# Mutations in a nanobody against an MmcQ-like protein

The site on this bacterial MmcQ-like protein posed a mixed chemical problem. Its mostly helical surface set acidic and polar side chains among leucines and tyrosines, so a binder had to cover nonpolar patches without leaving buried charges unpaired.

Target sequence: MDFEMLKKYLFDLPESKLEFPFGTDTMVFKVMGKMFALISWQAEPLRLSLKCDPDLSVHLREVHEAITPGYHMSKIHWNTVIIDGSLEDELITEMIDHSYQSVVDLLPKRLKKQLEKNILKAEKAKQEWKTNPPIEM

Starting nanobody (VHH): EVQLVESGGGLVKPGGSLRLSCAASGFLIGINSMAWFRQAPGKEREFVSKINRAGNTKYADSVKGRFTISRDNAKNSLYLQMNSLRAEDTAVYYCARVDLSELGARPIWGQGTLVTVSS

A model of the two together, with the target as the first chain:
Amino acid sequence: MDFEMLKKYLFDLPESKLEFPFGTDTMVFKVMGKMFALISWQAEPLRLSLKCDPDLSVHLREVHEAITPGYHMSKIHWNTVIIDGSLEDELITEMIDHSYQSVVDLLPKRLKKQLEKNILKAEKAKQEWKTNPPIEM
Amino acid sequence: EVQLVESGGGLVKPGGSLRLSCAASGFLIGINSMAWFRQAPGKEREFVSKINRAGNTKYADSVKGRFTISRDNAKNSLYLQMNSLRAEDTAVYYCARVDLSELGARPIWGQGTLVTVSS
């Protein structure tokens, strides 16, 4: 997994927003105002910080040398993933999805309902495009 | 009040087909990893198939080429198309919300639906 693939995967998550609250060296991806991923995009190898269930974090770190405690983040709730080629792309995307879902699960009910409405609206629009393509302009 | 409700189980002859359904409430299946598991009498619950948020699928070797996992995000429903059924496919089938399941995360389970493959 390279930087462009990683960036695209994070951008394609529903309602994902990119911000730079800690300066230009750290890309922060948020959903409904809550961080779910950080990239140190100038680091070699790339470093990706993700929220993770505490018990699962301990297990992941025991099994994978490239998965370390969160840098400048809660070490209980965050892992830093070193993108050095030792981890399968599928594991990396599953960890991203876990982080995103963990953040969404903890959203206030109002924000969670708004996110759900936005997702369903986007799915409906995609389905209508498939059956009723827009008129060319 | 997260809930998963399976349906579509029944009795079918070997070589037959069934389509299982799972209706989800309290969360959106389209932003979760979803899976099917099965449990035969006297055996441990075993993995059948998974679909992640991006739509990437995995299958147990025993069902590859015969079973197809799919979902309909608008209906908030998960499906398992089972073809070329064999006696060893007889089990209670469970829909699950999973998260890094190979690493010990606890799934959210449905109640199960019985599939019996018998002549």
């Amino acid at each position: 997994m390279d930087f462009e693939m990683l960036k695209k995967y994070l951008f394609d998550l529903p309602e994902s927003k990119l911000e730079f609250p800690f300066g230009t060296d750290t890309m922060v991806f948020k959903v409904m105002g809550k961080m779910f991923a950080l990239i140190s995009w100038q680091a070699e190898p790339l470093r990706l910080s993700l929220k993770c269930d505490p018990d699962l974090s301990v297990h992941l770190r025991e099994v994978h040398e490239a998965i370390t405690p969160g840098y400048h983040m809660s070490k209980i709730h965050w892992n830093t993933v070193i993108i050095d080629g030792s981890l399968e792309d599928e594991l990396i995307t599953e960890m991203i999805d876990h982080s995103y879902q963990s953040v969404v699960d903890l959203l206030p009910k109002r924000l969670k309902k708004q996110l759900e409405k936005n997702i369903l609206k986007a799915e409906k629009a995609k389905q209508e495009w498939k059956t009723n393509p827009p008129i060319e302009m | 009040e997260v809930q998963l409700v399976e349906s579509g189980g029944g009795l079918v002859k070997p070589g037959g087909s069934l389509r299982l359904s799972c209706a989800a409430s309290g969360f959106l299946i389209g932003i979760n990893s979803m899976a099917w598991f099965r449990q035969a009498p006297g055996k441990e619950r075993e993995f059948v198939s998974k679909i992640n948020r991006a739509g990437n699928t995995k299958y147990a070797d025993s069902v590859k080429g015969r079973f197809t996992i799919s979902r309909d995000n608008a209906k908030n429903s998960l499906y398992l198309q089972m073809n070329s059924l064999r006696a060893e496919d007889t089990a209670v089938y469970y829909c699950a919300r999973v998260d890094l399941s190979e690493l010990g995360a606890r799934p959210i389970w449905g109640q199960g639906t019985l599939v019996t493959v018998s002549s």

All structures and binding effects here were computed, and none was tested experimentally. Numbering is sequential along each chain and follows no antibody scheme. Residues belong to the nanobody unless marked as the target's. Each mutant was made from, and compared with, the parent sequence, meaning the best design up to that point.

## N32Y

N32 in CDR1 lay against target Q101 and hydrogen-bonded to it. Tyrosine was predicted to strengthen binding greatly and entered the parent sequence. Y32 still rested on Q101, but its hydrogen bond went to target D105. Elsewhere, L100 gained contact with target M95 and L103 lost target H59. The longer side chain probably helped by covering the glutamine while offering a hydroxyl to the carboxylate.

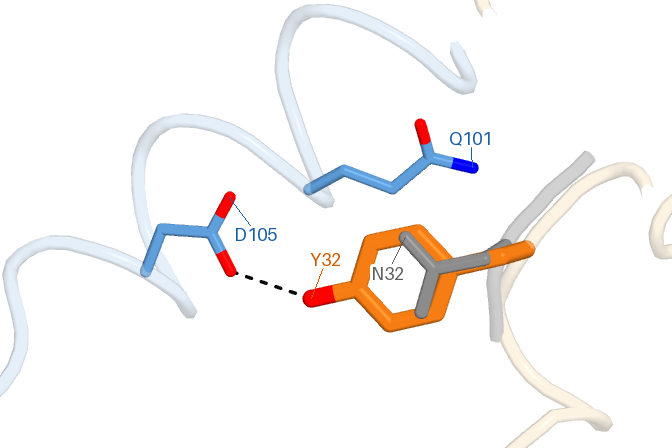
N32Y with target Q101 and D105, showing the old side chain in gray, the new one in orange and target residues in blue. In every panel, a dashed line is a polar contact in that particular model; only those that persist from model to model count as bonds in the text.

## I31Y

The side chain of I31 in CDR1 sat against target Y100, while a backbone hydrogen bond linked the residue to target Q101. Tyrosine brought a large predicted loss and was dropped. Y31 kept the backbone bond but met target I119 in place of Y100, suggesting that the ring did not fit where isoleucine had.

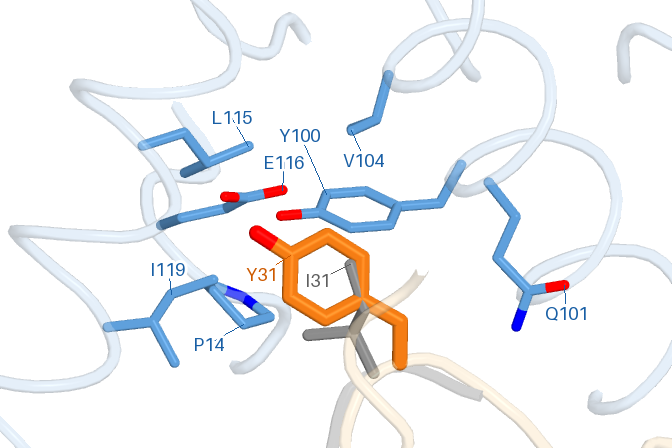
I31Y with target P14, Y100, Q101, V104, L115, E116 and I119.

## Y32H

Y32, which spanned target Q101 and D105, became histidine. Predicted affinity fell sharply, so tyrosine stayed. H32 touched Q101 but made no bond to D105, probably for lack of reach. In CDR3, D99 also switched from target H98 to Q101, and L100 lost target M95.

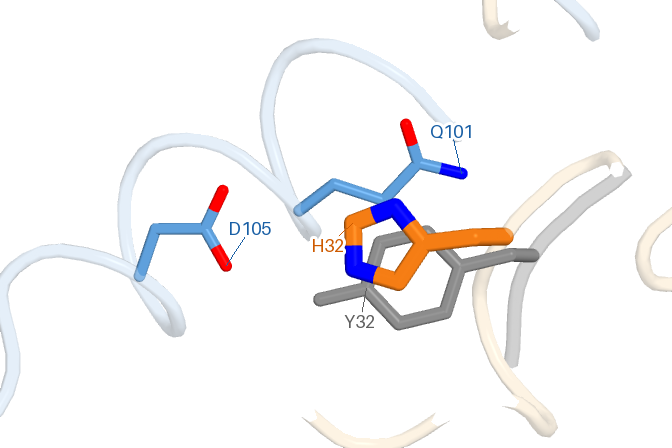
Y32H with target Q101 and D105.

## I31F

Phenylalanine replaced I31, the neighbor of target Y100. This mutant was expected to be a weaker binder and was set aside. F31 reached target Q101, V104, L115 and I119, but the Y100 contact and the backbone bond disappeared, as did the bond from Y32 to target D105. As with tyrosine, the ring's new contacts seemed a poor exchange for the fit of isoleucine.

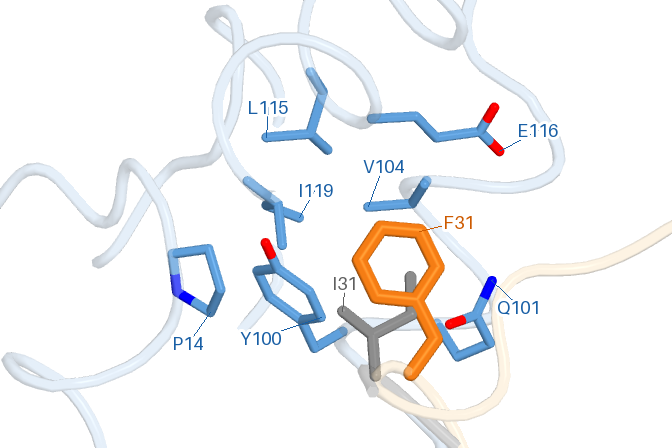
I31F with target P14, Y100, Q101, V104, L115, E116 and I119.

## E102G and A105S

In CDR3, E102 grazed target L91 and A105 rested on target L56. Changing them to glycine and serine left predicted binding about the same, and neither mutation was kept. The new residues had no consistent partners, so the old contacts may have contributed little, although the mutations were not examined separately.

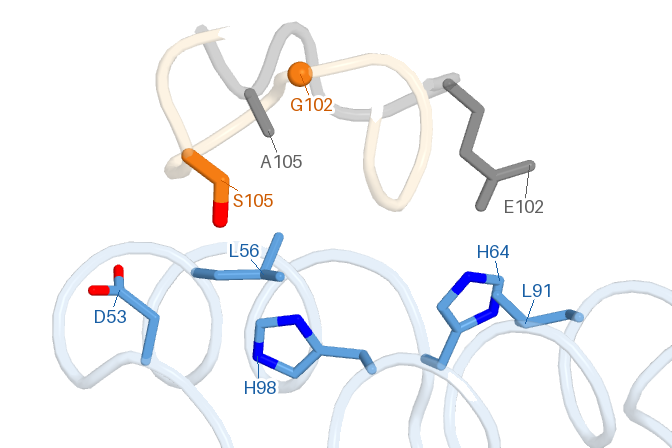
E102G and A105S with target D53, L56, H64, L91 and H98.

## F27Y

F27 in CDR1 made only glancing contact with target E116. With tyrosine, predicted affinity held steady, and the parent sequence was retained. Y27 brushed the same glutamate, and L103 regained target H59. The added hydroxyl apparently found no useful partner.

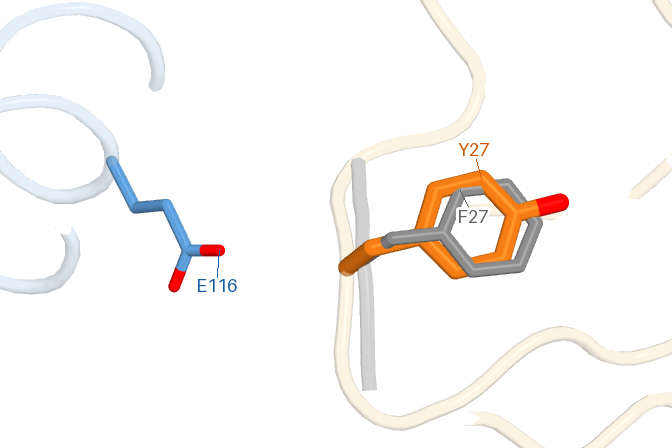
F27Y with target E116.

## I29V and G30S

Neither I29 nor G30 in CDR1 engaged the target consistently. Valine and serine together gave a predicted gain, and both were carried forward. V29 still had no regular partner, while S30 hydrogen-bonded to target E123. S101 also gained a bond to target E94, and L103 met target H59. Pairing the S30 hydroxyl with a carboxylate may have helped, but neither mutation could be credited alone.

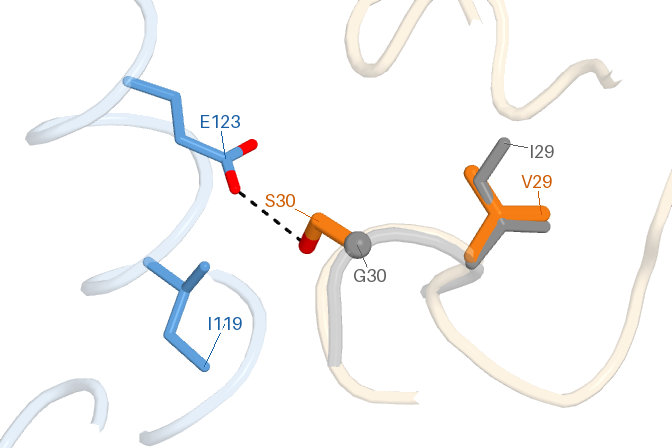
I29V and G30S with target I119 and E123.

## A54V

A54 in CDR2 had no lasting contact with the target. Predicted affinity rose with valine, which joined the parent sequence. V54 only skimmed target Y9, so the contacts did not explain the gain.

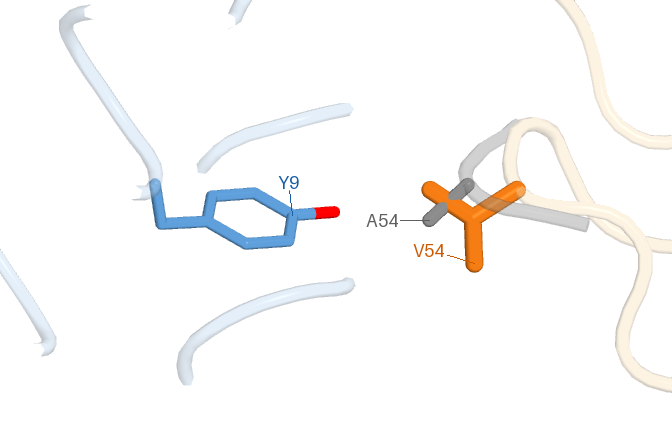
A54V with target Y9.

## S101A

S101 in CDR3 hydrogen-bonded to target E94. The alanine mutant was expected to bind about as well and was not adopted. A101 had no regular partner, suggesting that the bond was dispensable, perhaps because K50 already paired with that glutamate.

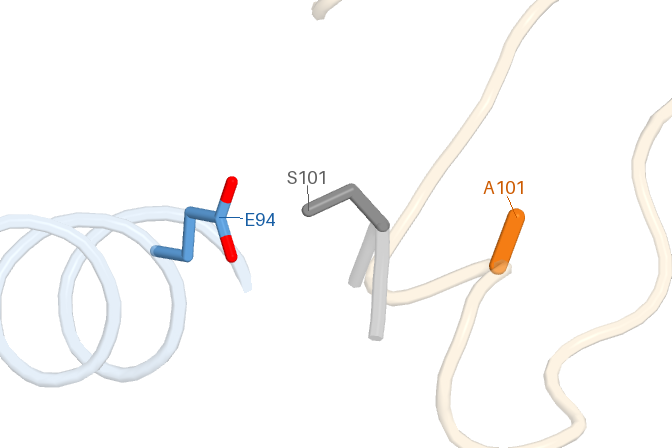
S101A with target E94.

## S33K

S33 in CDR1 lightly touched target Q101. Lysine was predicted to weaken binding, and serine stayed. K33 formed a salt bridge with target E94, while K50 lost its own bridge to that residue. The mutation therefore seemed to swap one charge pair for another while crowding a position suited to a small residue.

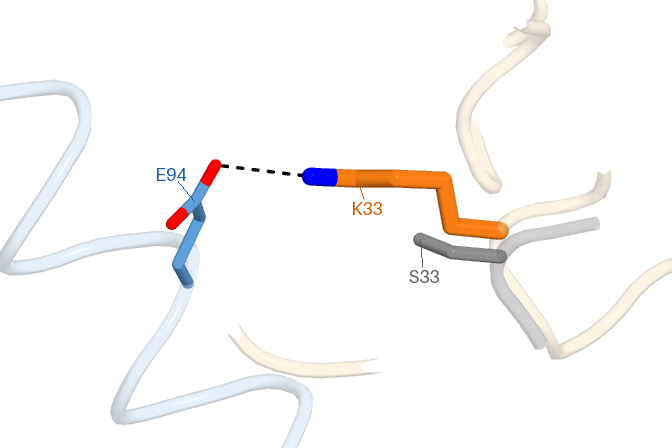
S33K with target E94.

## P107D

P107 in CDR3 lacked a steady partner on the target. Aspartate made no appreciable difference to predicted binding and was not kept. D107 found no partner either. R106 gained contact with target H98, while L103 lost target L60 and A105 lost target L56, shifts that may have offset each other.

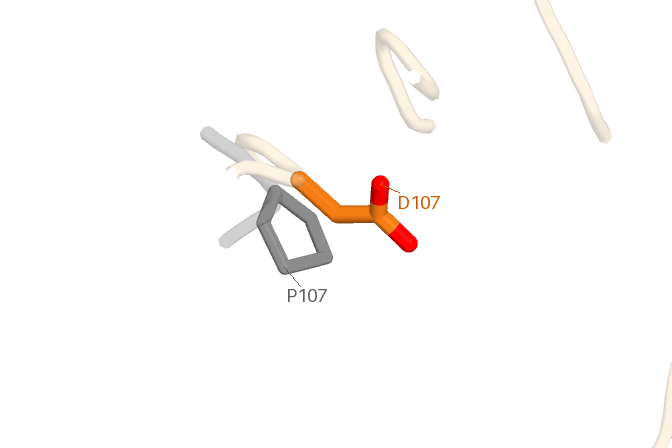
P107D, with no target residue near enough to be drawn.

## R53V

R53 in CDR2 hydrogen-bonded to target Y9, lay against target L13 and D97, and formed a salt bridge with that aspartate. Valine left predicted affinity essentially level, and the parent sequence kept arginine. V53 nestled against target L13, P14, D97 and Y100. I31 gained target V104, and K50 paired with target E90. Meanwhile, S30 traded its bond to target E123 for contact with target I119, and L28 lost target I119 and L120. The new contacts, largely nonpolar, plausibly made up for those lost.

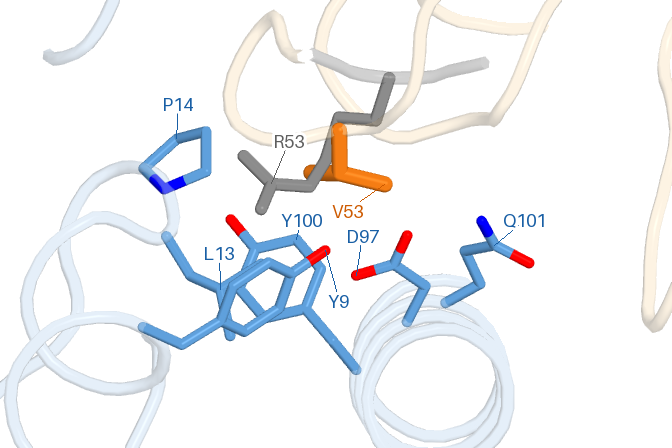
R53V with target Y9, L13, P14, D97, Y100 and Q101.

## R106N

R106 in CDR3 made no persistent contact with the target. Asparagine produced neither a clear predicted gain nor a loss and was left out. N106 was similarly unengaged, which probably explained the tolerance, although L103 lost target L60.

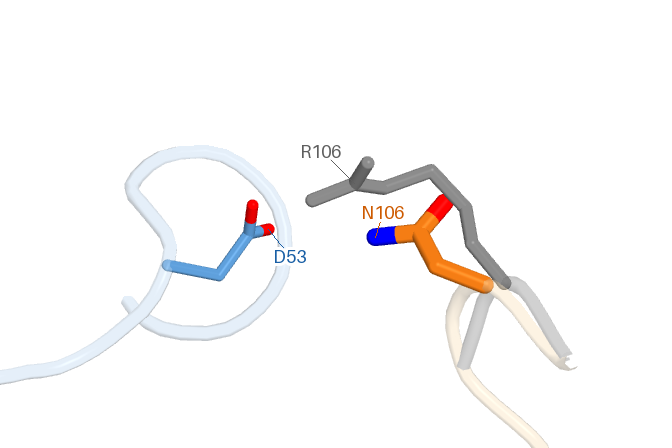
R106N with target D53.

## Y32R and A105V

Y32 lay against target Q101 and D105, hydrogen-bonding to the latter, and A105 touched target L56. With arginine and valine in their places, the mutant was expected to be a weaker binder, and both mutations were discarded. R32 kept the Q101 contact and formed a salt bridge with D105, but R97 lost its bridge to the same aspartate. V105 left L56 and only grazed target H98, while L103 lost target L60. Competition between the arginines, looser CDR3 packing or both could have been responsible.

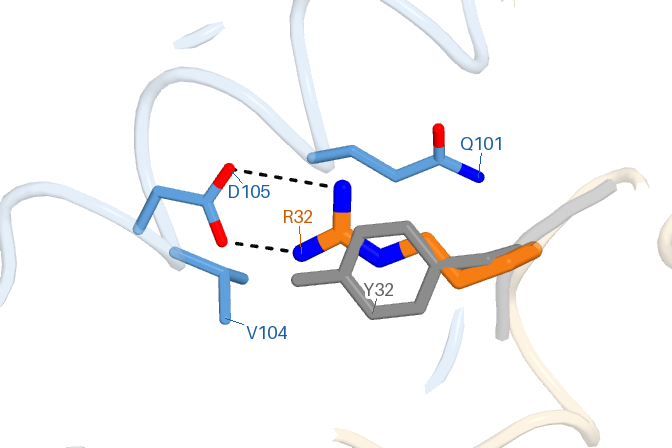
Y32R with target Q101, V104 and D105.

## S33L

Leucine replaced S33, which just reached target Q101. The result was a predicted loss, and the parent sequence stood. L33 touched Q101 as faintly as serine had, and A105 lost target L56. The contacts explained little, though the results for lysine and leucine together suggested limited room here.

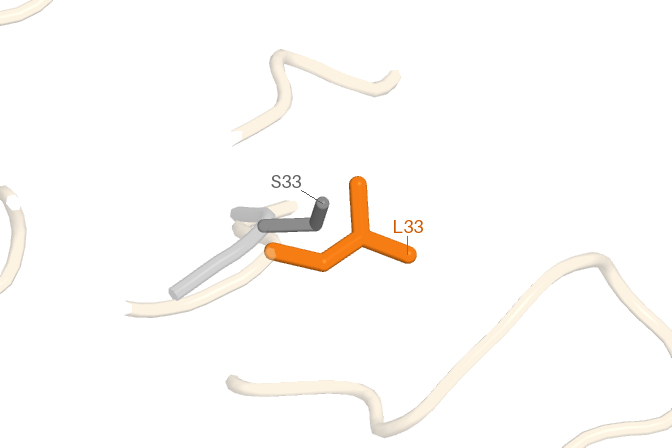
S33L, with no target residue near enough to be drawn.

## N32Y, I29V, G30S and A54V combined

The best design carried these four mutations and was expected to be a much stronger binder than the starting nanobody. Its interface was modeled with confidence.

Final sequence: EVQLVESGGGLVKPGGSLRLSCAASGFLVSIYSMAWFRQAPGKEREFVSKINRVGNTKYADSVKGRFTISRDNAKNSLYLQMNSLRAEDTAVYYCARVDLSELGARPIWGQGTLVTVSS

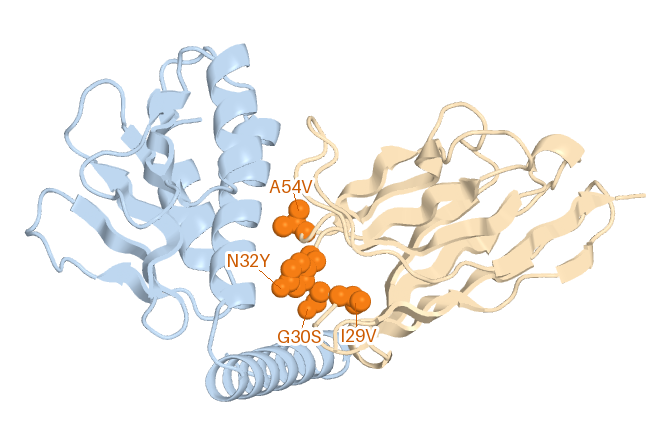
The whole final complex, with the target in pale blue, the nanobody in pale orange and side chains that differ from the start as orange spheres.

## What the predictions favored

The modeled interface combined nonpolar packing with polar partners for the target's acids. L28 covered target I119 and L120, L100 sat among target L56, E94, M95 and H98, and L103 lay along target L56, H59 and L60. K50, R53, K58 and R97 paired with target E94, D97, E90 and D105, respectively, while D99 bonded to target H98.

The clearest preferences lay in CDR1. The predictions favored tyrosine at 32 to span target Q101 and D105, isoleucine at 31 against target Y100, and a small serine at 33. They also favored V29 together with S30, and valine at 54 in CDR2. Position 53 accepted either arginine's polar bonds or valine's packing, and the mutations tried at 27, 101, 102, 106 and 107 mattered little.

The predictions argued against aromatic rings at 31, histidine at 32 and bulky side chains at 33. They also cautioned against adding a positive charge beside a target acid that already had a partner, since the new salt bridges from positions 32 and 33 each displaced an existing one.